The target is a protein from Alphaproteobacteria containing a translation elongation factor EFTu/EF1A C-terminal domain. The binder, an antibody Fv, sits at a site made of a short helix, neighbouring strands and loops. All structures and changes in binding described here are predictions, and nothing has been measured.

Target: MDGDVIRIRAMIRLLGAFEGGRPSPIRGSYRPSHNFFGPADRAMMIGFIDLPEGSELRPGESMEASIAFWQAPGLDELLHPGRQWRIQEGLRLVGIGTVLAVLPPGEDQ

Starting design: VH: DVQLQESGPGLVKPSQSLSLTCSVTGYSITDFFLWSWIRQFPGNKLEWMGYINPEGNTKFNPSLKSRFSITRDTSKNQFFLKLNSVTTEDTATYYCTRYDFFTPSLDFWGQGTSVTVSS VL: DIQLTQTTSSLSASLGDRVTISCRASQDISNYLNWYQQKPDGTVKLLIYYASNLASGVPSRFTASGSGRDYSLAISNLEQEDIATYFCQQFEPLPATFGGGTKLEIK

Modelled complex:
């Protein structure tokens, strides 16, 4: 059941300690909840953030990353350069994303 | 445009509680950012007091200990400070501010409201 | 707590001058340093974020630089509207703290 996937390039920032973020870095394949609608809305998108081998993103840091989202109704209208969204672990805000570009279909991993 | 406006009493007696309101327009206080209180003492010293986040959780400057709280009314898009057991050392101008995660910085400030704790 | 020191508490300059305001942190704060302008009427606005980036609507005659513990704000071609007190501020580590301010007067 490999459905259609929308790939984007995004700037990802993890919240730091002042901001109430997670205490540890992320690395490898990271699959948080992606909320484009607001903290009261429970609709979440499924997306995979794959960090380069050997790299990590620490609380308070930013990096450019590719994200693969499973297609969902309305997602293509949400994903446009400059769009910002919440990155969550459950209901907790742990990061923020900003869309830089929507990538063409069929690019290798 | 995002705007913040403080309101509340300008004069409070010692040992009583100070209560202030920040009214926010142009952005929902439950969206991305932290909603903060800053105060400025006579002599210009600025102190970060604390914030409330989009989920309603708070973080405070340890210097305020248990005297200080922040609450909100999301239906009015307002957040509040309450400072208990005030003394003349709490005389200050109080600002509400928005903390923008993307910069990061305090990108919008209210006009400030002067509070005197008499005697 | 991080102490931010602005050693010059007040400075006086002429229209058209260039001035530099310094801010030194008690430890490395990795460019998480902001600058704010407070006008005489008490209104405050963001000037610079993340050590060197101009906030929206800030004139290009404001510049800022620094790294580690040492940061500065420069104002070129001073104008009357630049009469203000300038504060540096940091968020990491907790708690958030401000410098003592530098009051700029124009003669």
């Amino acid at each position: 059941m490999d459905g259609d996937v929308i790939r984007i390039r995004a700037m990802i920032r993890l919240l730091g300690a002042f901001e109430g973020g997670r205490p540890s870095p992320i690395r490898g394949s990271y699959r948080p909840s992606h909320n484009f609608f607001g903290p009261a809305d429970r609709a979440m998108m499924i997306g995979f953030i794959d960090l380069p081998e050997g790299s990590e993103l620490r609380p308070g840091e930013s990096m450019e990353a590719s994200i693969a989202f499973w297609q969902a109704p309305g997602l293509d209208e949400l994903l446009h350069p400059g769009r910002q969204w919440r990155i969550q672990e459950g209901l907790r805000l742990v990061g923020i994303g900003t869309v830089l570009a929507v990538l063409p279909p069929g690019e290798d991993q | 445009d995002v705007q913040l406006q403080e309101s509340g009493p300008g004069l409070v007696k010692p040992s009583q509680s100070l209560s202030l309101t920040c009214s926010v327009t142009g952005y929902s206080i439950t969206d991305f950012f932290l909603w903060s209180w800053i105060r400025q003492f006579p002599g210009n010293k600025l102190e970060w007091m604390g914030y409330i986040n989009p989920e309603g959780n708070t973080k405070f400057n340890p210097s305020l200990k248990s005297r200080f709280s922040i609450t909100r009314d999301t239906s009015k898009n307002q957040f509040f400070l309450k400072l208990n057991s005030v003394t003349t050392e709490d005389t200050a101008t109080y600002y509400c501010t928005r903390y923008d995660f993307f910069t990061p910085s305090l990108d919008f400030w209210g006009q400030g409201t002067s509070v005197t704790v008499s005697s | 707590d991080i102490q931010l020191t602005q050693t010059t508490s007040s400075l006086s300059a002429s229209l058209g001058d260039r001035v530099t305001i310094s801010c030194r942190a008690s430890q490395d704060i990795s460019n998480y340093l902001n600058w704010y302008q407070q006008k005489p009427d008490g209104t405050v606005k963001l000037l610079i974020y993340y050590a060197s980036n101009l906030a929206s609507g800030v004139p290009s005659r404001f510049t800022a630089s620094g790294s580690g513990r040492d940061y500065s704000l420069a104002i070129s071609n001073l104008e009357q509207e630049d009469i203000a007190t300038y504060f540096c501020q940091q968020f990491e580590p907790l708690p958030a703290t401000f410098g003592g301010g530098t009051k700029l007067e124009i003669k």

The target's helix holds Ala17, Phe18 and Glu19, with Leu15 just before it, while the strands supply Arg13, Gly60, Gln84, Arg86, Leu93 and Ile96. Antibody residues are numbered sequentially along each chain. Each round modifies the parent, meaning the best design so far.

## Round 1

Q: Heavy-chain Tyr51 and Tyr99 pack against target Phe18 and hydrogen-bond to its backbone and to Glu19, respectively; heavy-chain Leu34 grazes both target residues. What follows for engagement from Leu34 to Phe, Tyr51 to His and Tyr99 to Phe?

A: Probably much weaker engagement, with no reliable pose. Removing both tyrosine hydroxyls may undo hydrogen bonding to the helix, though no substitution is tested alone.

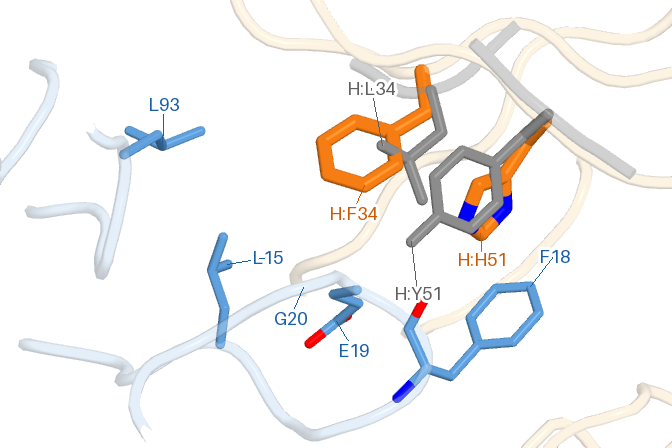
Heavy-chain Leu34 to Phe and Tyr51 to His are overlaid on the parent's pose near Phe18 and Glu19, with old side chains gray, new ones orange and target residues blue. The close-ups each come from a single predicted structure, whose polar contacts are dashed; a bond that most other predictions lack is treated as absent in the text.

## Round 2

Q: Heavy-chain Glu55 forms a salt bridge with target Arg86. Does Glu55 to Asp reduce affinity?

A: Yes, the predicted drop is large, and the binder cannot be placed confidently. Aspartate keeps the charge but is shorter, which may matter in this parent.

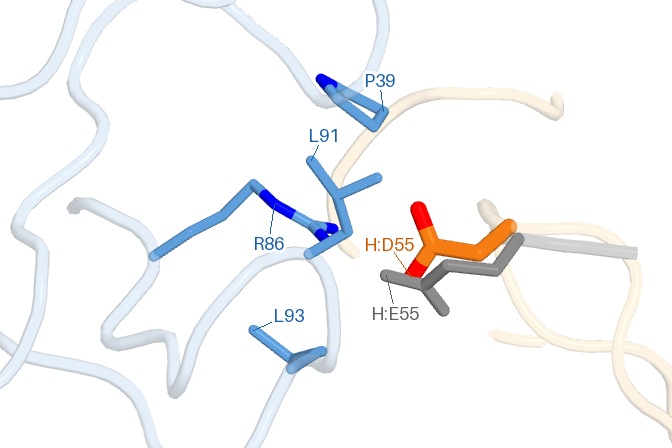
Heavy-chain Glu55 to Asp is overlaid on the parent's pose near Arg86.

## Round 3

Q: Heavy-chain Phe101 packs against target Leu15, Glu19, Leu93 and Ile96, and its backbone hydrogen-bonds to Arg13. How does Phe101 to Asp fare against the parent?

A: It is predicted to fare worse, and its pose is uncertain. A carboxylate probably suits neither the hydrophobic patch nor the like charge of Glu19.

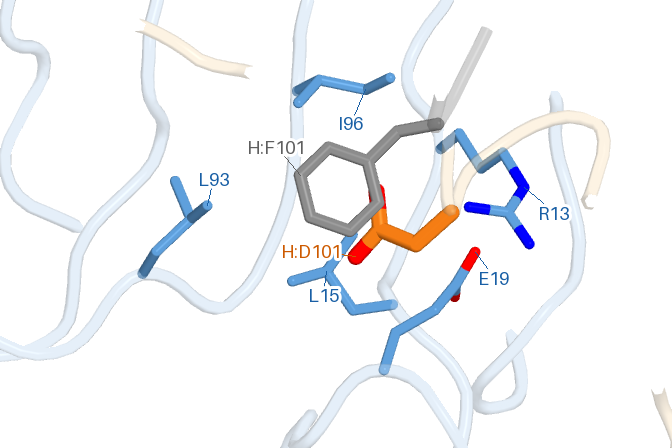
Heavy-chain Phe101 to Asp is overlaid on the parent's pose near Leu15, Glu19 and Ile96.

## Round 4

Q: Heavy-chain Leu34 brushes the target helix, heavy-chain Tyr99 packs on it and bonds to Glu19, and light-chain Leu94 rests on Phe18. Predict the consequence of Leu34 to Phe, Tyr99 to Asp and Leu94 to Phe.

A: Engagement is probably far weaker, and no dependable pose emerges. Asp99 would trade a ring and hydrogen-bond donor for a negative charge beside Glu19, though the added phenylalanines could also crowd the helix.

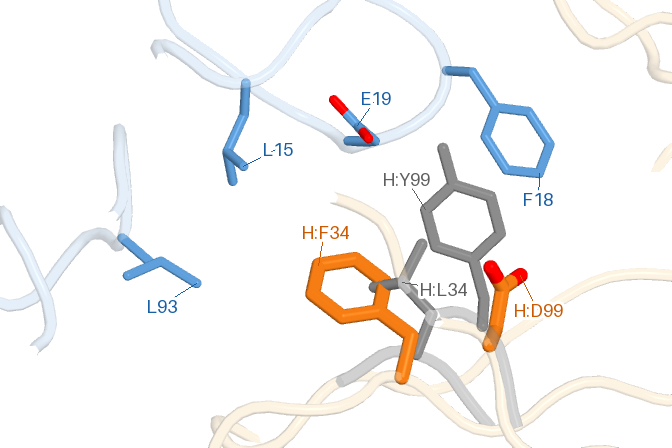
Heavy-chain Tyr99 to Asp and Leu34 to Phe are overlaid on the parent's pose near Phe18 and Glu19.

## Round 5

Q: Heavy-chain Leu34 lightly contacts the target helix, heavy-chain Pro54 skims Pro39 and Arg86, and light-chain Glu92 hydrogen-bonds to the Phe18 backbone. Do Leu34 to Tyr, Pro54 to Tyr and Glu92 to Leu reduce affinity?

A: Yes, predicted affinity falls sharply, leaving no trustworthy pose. The tyrosines may be too bulky, or the loss of the polar glutamate may matter.

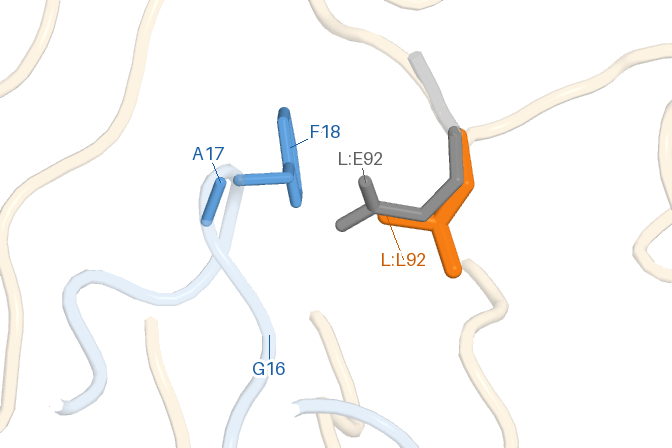
Light-chain Glu92 to Leu is overlaid on the parent's pose near Ala17 and Phe18.

## Round 6

Q: Heavy-chain Thr30 grazes target Pro39, heavy-chain Phe101 covers the patch around Leu15, and light-chain Phe91 packs against Phe18. How does a variant with Thr30 to His, Phe101 to Thr and Phe91 to His compare?

A: It fares much worse in the prediction, without a settled pose. Threonine may be too small and polar for the patch, but the histidines could share the blame.

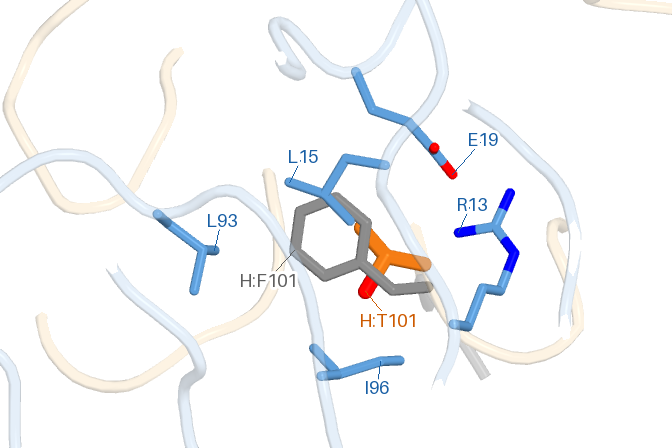
Heavy-chain Phe101 to Thr is overlaid on the parent's pose near Leu15, Leu93 and Ile96.

## Round 7

Q: Heavy-chain Glu55 pairs with target Arg86, heavy-chain Phe101 lies on the Leu15 patch, and light-chain Tyr32 hydrogen-bonds to the Gly60 backbone. What happens to engagement with Glu55 to Asp, Phe101 to Leu and Tyr32 to His?

A: It is probably stronger, and this variant becomes the parent. Asp55 keeps the salt bridge, so aspartate can reach Arg86 despite round 2. Leu101 retains its predecessor's contacts except Leu93, while His32 only brushes Gly60. Heavy-chain Tyr51 gains packing and a hydrogen bond to the backbone at Glu19, heavy-chain Pro104 meets Arg13, and light-chain Phe91 eases off Phe18. The binder may be settling into a better fit, though no single substitution can take the credit.

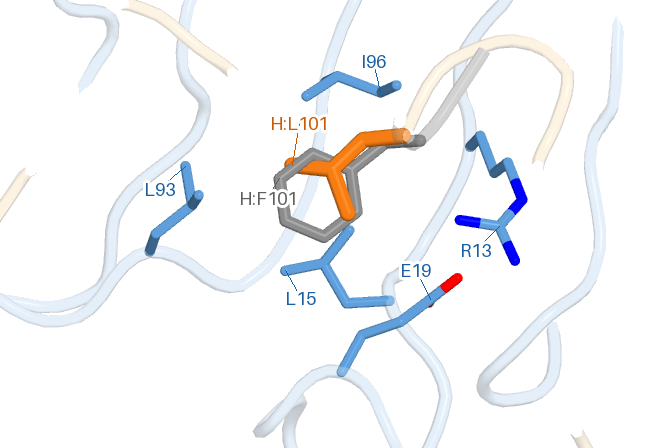
Heavy-chain Phe101 to Leu is shown with Arg13, Leu15, Glu19, Leu93 and Ile96.

## Round 8

Q: Heavy-chain Phe102 packs against target Gln84 and Ile96. Does Phe102 to Val reduce affinity?

A: Yes, by a wide predicted margin, and the pose becomes unreliable. This parent may depend on the ring's coverage of the strands.

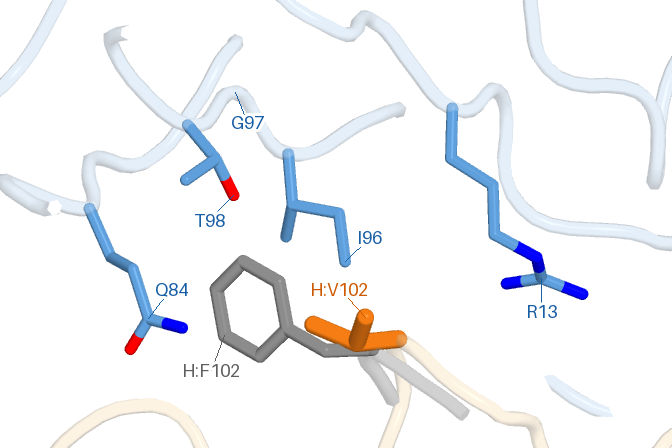
Heavy-chain Phe102 to Val is overlaid on the parent's pose near Gln84 and Ile96.

## Round 9

Q: Heavy-chain Phe32 lies against target Gln84, Trp85 and Arg86. Light-chain Phe91 grazes Arg13 and Phe18, and light-chain Pro93 makes no lasting contact. How do Phe32 to Asp, Phe91 to Gly and Pro93 to Ser fare together?

A: They are predicted to fare better, and all carry forward. Asp32 packs against Arg86 and forms a salt bridge with it, while Gly91 and Ser93 just skim Phe18. Light-chain His32 now packs on Gly60 and bonds to its backbone. Heavy-chain Leu101 loses Ile96, and light-chain Glu92 loses a hydrogen bond to the Ala17 backbone. The new charge pair is a plausible cause, though it is not isolated.

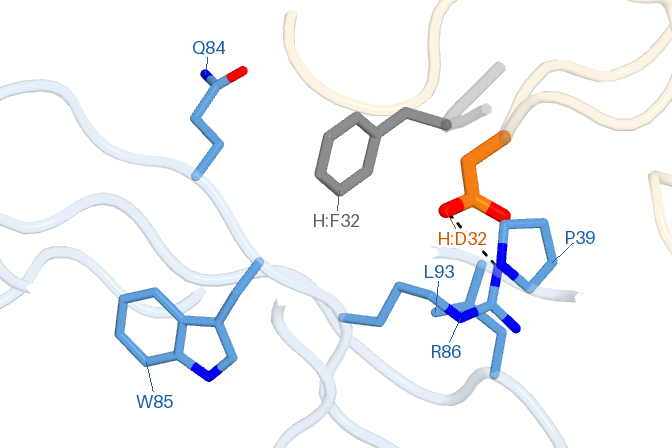
Heavy-chain Phe32 to Asp is shown with Gln84, Trp85 and Arg86.

## Round 10

Q: Heavy-chain Pro104 packs against target Arg13. Predict the effect of Pro104 to Trp on engagement.

A: Probably far weaker engagement, with no convincing pose. The indole may not fit, or the CDR-H3 loop may need proline's rigidity.

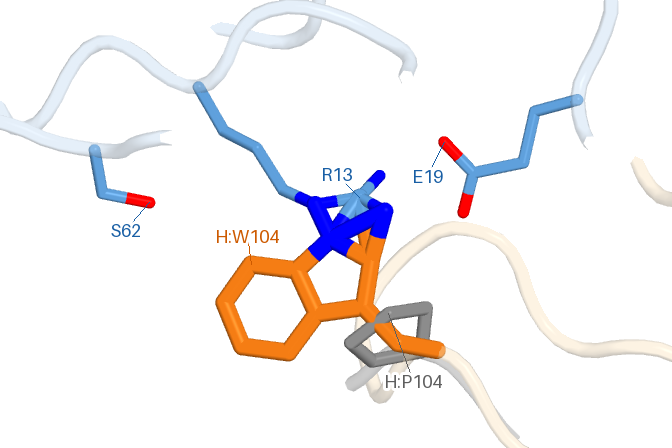
Heavy-chain Pro104 to Trp is shown with Arg13, Glu19 and Ser62.

## Round 11

Q: Heavy-chain Asp32 pairs with target Arg86, heavy-chain Tyr51 packs and hydrogen-bonds at the helix, and light-chain Tyr50 brushes Gly60. Do Asp32 to Thr, Tyr51 to Val and Tyr50 to Trp lower affinity?

A: Yes, the computed loss is large, and the binder's placement is uncertain. Threonine cannot form a salt bridge, and valine lacks tyrosine's reach and hydroxyl, so either could be responsible.

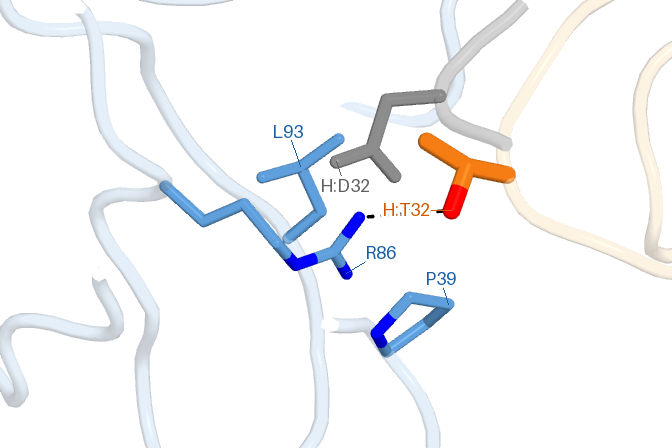
Heavy-chain Asp32 to Thr is shown with Pro39, Arg86 and Leu93.

## Round 12

Q: Heavy-chain Phe102 still rests on target Gln84 and Ile96. How does Phe102 to Val fare in the current parent?

A: It is predicted to fare much better and becomes the new parent. Val102 keeps Ile96 and gives up Gln84, while heavy-chain Asp32 and Leu101 both gain packing on Ile96. The smaller side chain may let its neighbours close in. The same substitution had the opposite result in round 8, so its value appears to depend on the round 9 changes, perhaps the removal of the heavy-chain Phe32 ring.

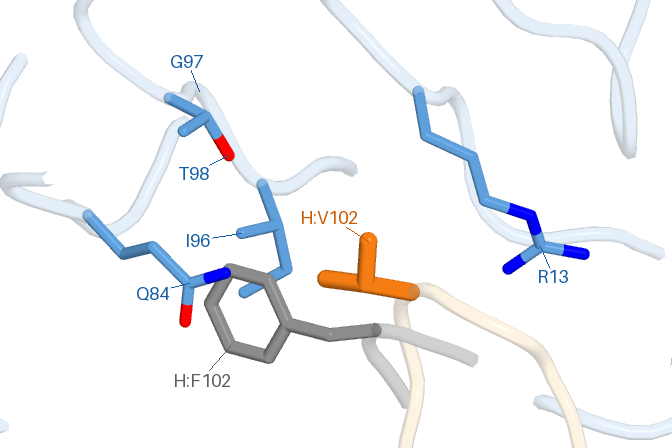
Heavy-chain Phe102 to Val is shown with Arg13, Gln84 and Ile96.

## Round 13

Q: Light-chain Leu94 packs against target Phe18. What does Leu94 to Met mean for engagement?

A: Probably little or no change, so the parent stays. Met94 also packs on Phe18, suggesting that either aliphatic side chain serves.

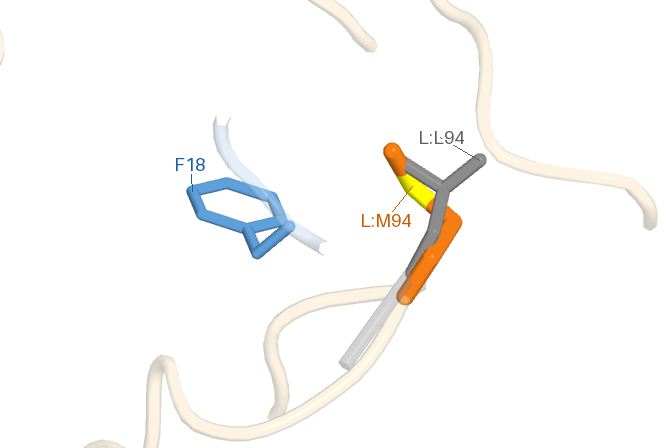
Light-chain Leu94 to Met is shown with Phe18.

## Round 14

Q: Heavy-chain Asp32 contacts target Arg86 and Ile96, heavy-chain Leu101 packs on Leu15, Glu19 and Ile96, and light-chain Ala96 meets Phe18. Do Asp32 to Trp, Leu101 to Met and Ala96 to Asn reduce affinity?

A: Yes, greatly, according to the prediction. Trp32 adds packing on Gln84 and Trp85 but forfeits the salt bridge. Met101 and heavy-chain Tyr51 both lose packing on Glu19, while Asn96 still touches Phe18. The extra aromatic surface apparently cannot offset these losses.

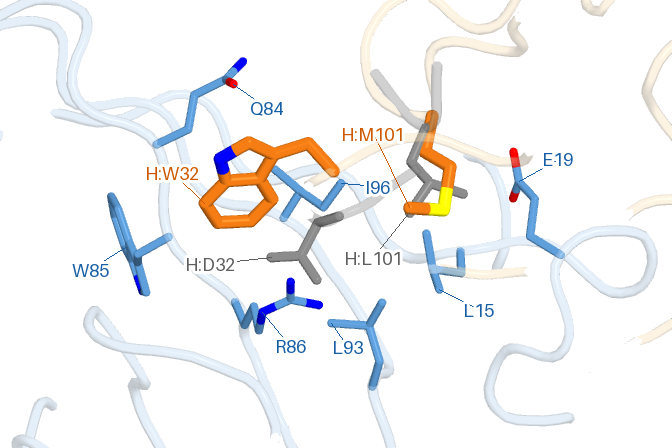
Heavy-chain Leu101 to Met and Asp32 to Trp are shown with Leu15, Glu19, Arg86 and Ile96.

## Round 15

Q: Heavy-chain Leu101 covers target Leu15, Glu19 and Ile96, heavy-chain Val102 also touches Ile96, and light-chain Gly91 skims Phe18. How does a variant with Leu101 to Phe, Val102 to Ile and Gly91 to Pro compare?

A: It is expected to fare worse. Phe101 regains Leu93, Ile102 keeps Ile96, and Pro91 packs on Phe18. These contacts do not explain the decline, though added bulk or loop strain might.

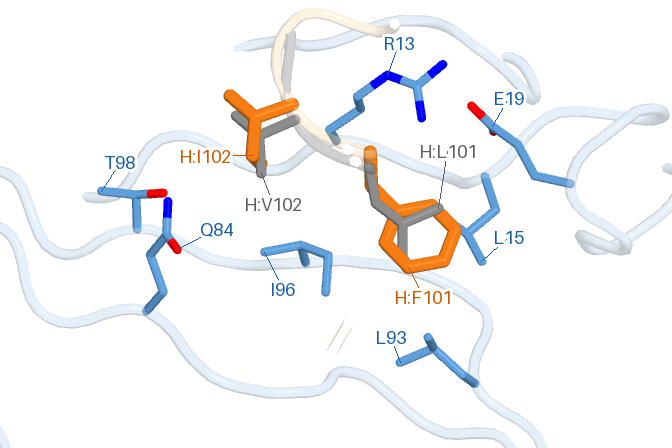
Heavy-chain Leu101 to Phe and Val102 to Ile are shown with Leu15, Leu93 and Ile96.

## Round 16

Q: Heavy-chain Asp32 pairs with target Arg86, heavy-chain Pro54 grazes Pro39 and Arg86, and light-chain His32 packs and hydrogen-bonds at Gly60. Predict the consequence of Asp32 to Phe, Pro54 to Ser and His32 to Tyr.

A: Probably much weaker engagement. Phe32 spreads onto Gln84 and Trp85, Ser54 hydrogen-bonds to Arg86, and Tyr32 preserves the Gly60 contacts. As in round 14, the lost salt bridge is a likely contributor.

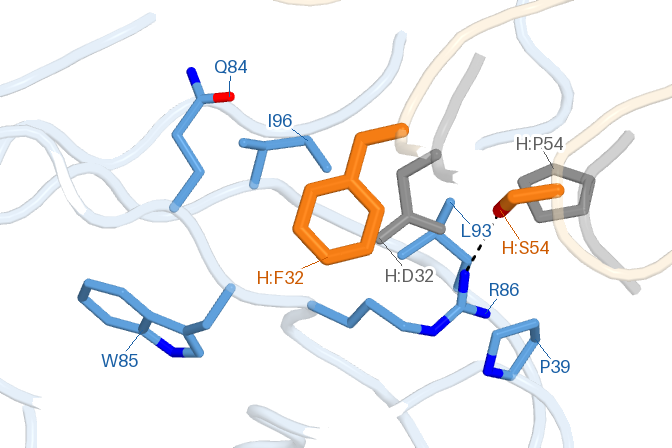
Heavy-chain Asp32 to Phe and Pro54 to Ser are shown with Pro39, Gln84, Trp85 and Arg86.

## What the target wants

The best design comes from round 12, with a confidently modelled interface and much better predicted binding than the start. It carries heavy-chain Phe32 to Asp, Glu55 to Asp, Phe101 to Leu and Phe102 to Val, plus light-chain Tyr32 to His, Phe91 to Gly and Pro93 to Ser.

Final design: VH: DVQLQESGPGLVKPSQSLSLTCSVTGYSITDDFLWSWIRQFPGNKLEWMGYINPDGNTKFNPSLKSRFSITRDTSKNQFFLKLNSVTTEDTATYYCTRYDLVTPSLDFWGQGTSVTVSS VL: DIQLTQTTSSLSASLGDRVTISCRASQDISNHLNWYQQKPDGTVKLLIYYASNLASGVPSRFTASGSGRDYSLAISNLEQEDIATYFCQQGESLPATFGGGTKLEIK

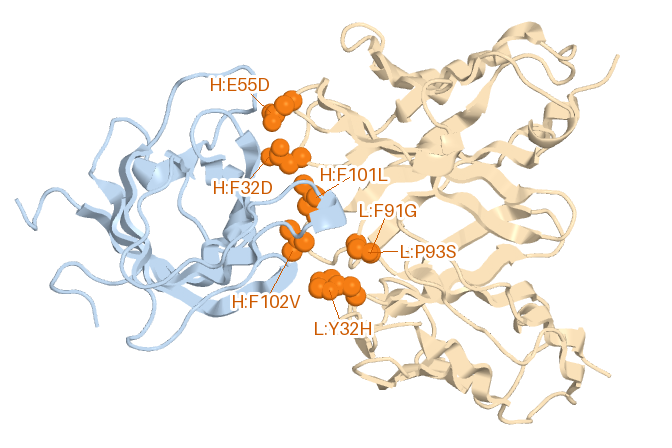
The final complex shows the target in pale blue and the binder in pale orange, with side chains that differ from the start as orange spheres.

The predictions favor enclosing target Phe18 with heavy-chain Trp48, Tyr51 and Tyr99 and light-chain Ala96 and Leu94, where methionine does about as well as leucine. Both tyrosines also hydrogen-bond to the helix. At target Arg86, the preference is for acidic partners at heavy-chain 32 and 55. Around target Leu15 and Ile96, it is for modest aliphatic side chains, heavy-chain Leu101 and Val102, with the valine helping only after the round 9 changes. Heavy-chain Pro104 against Arg13 and light-chain His32 against Gly60 complete the interface.

The predictions discourage aspartate at heavy-chain 101 and tryptophan at 104. Less certainly, since these substitutions came in groups, they argue against threonine at heavy-chain 101, aromatics at 34, and replacing Asp32, Tyr51 or Tyr99. Extra contacts alone do not ensure better predicted binding, and a substitution's effect can reverse when the parent changes.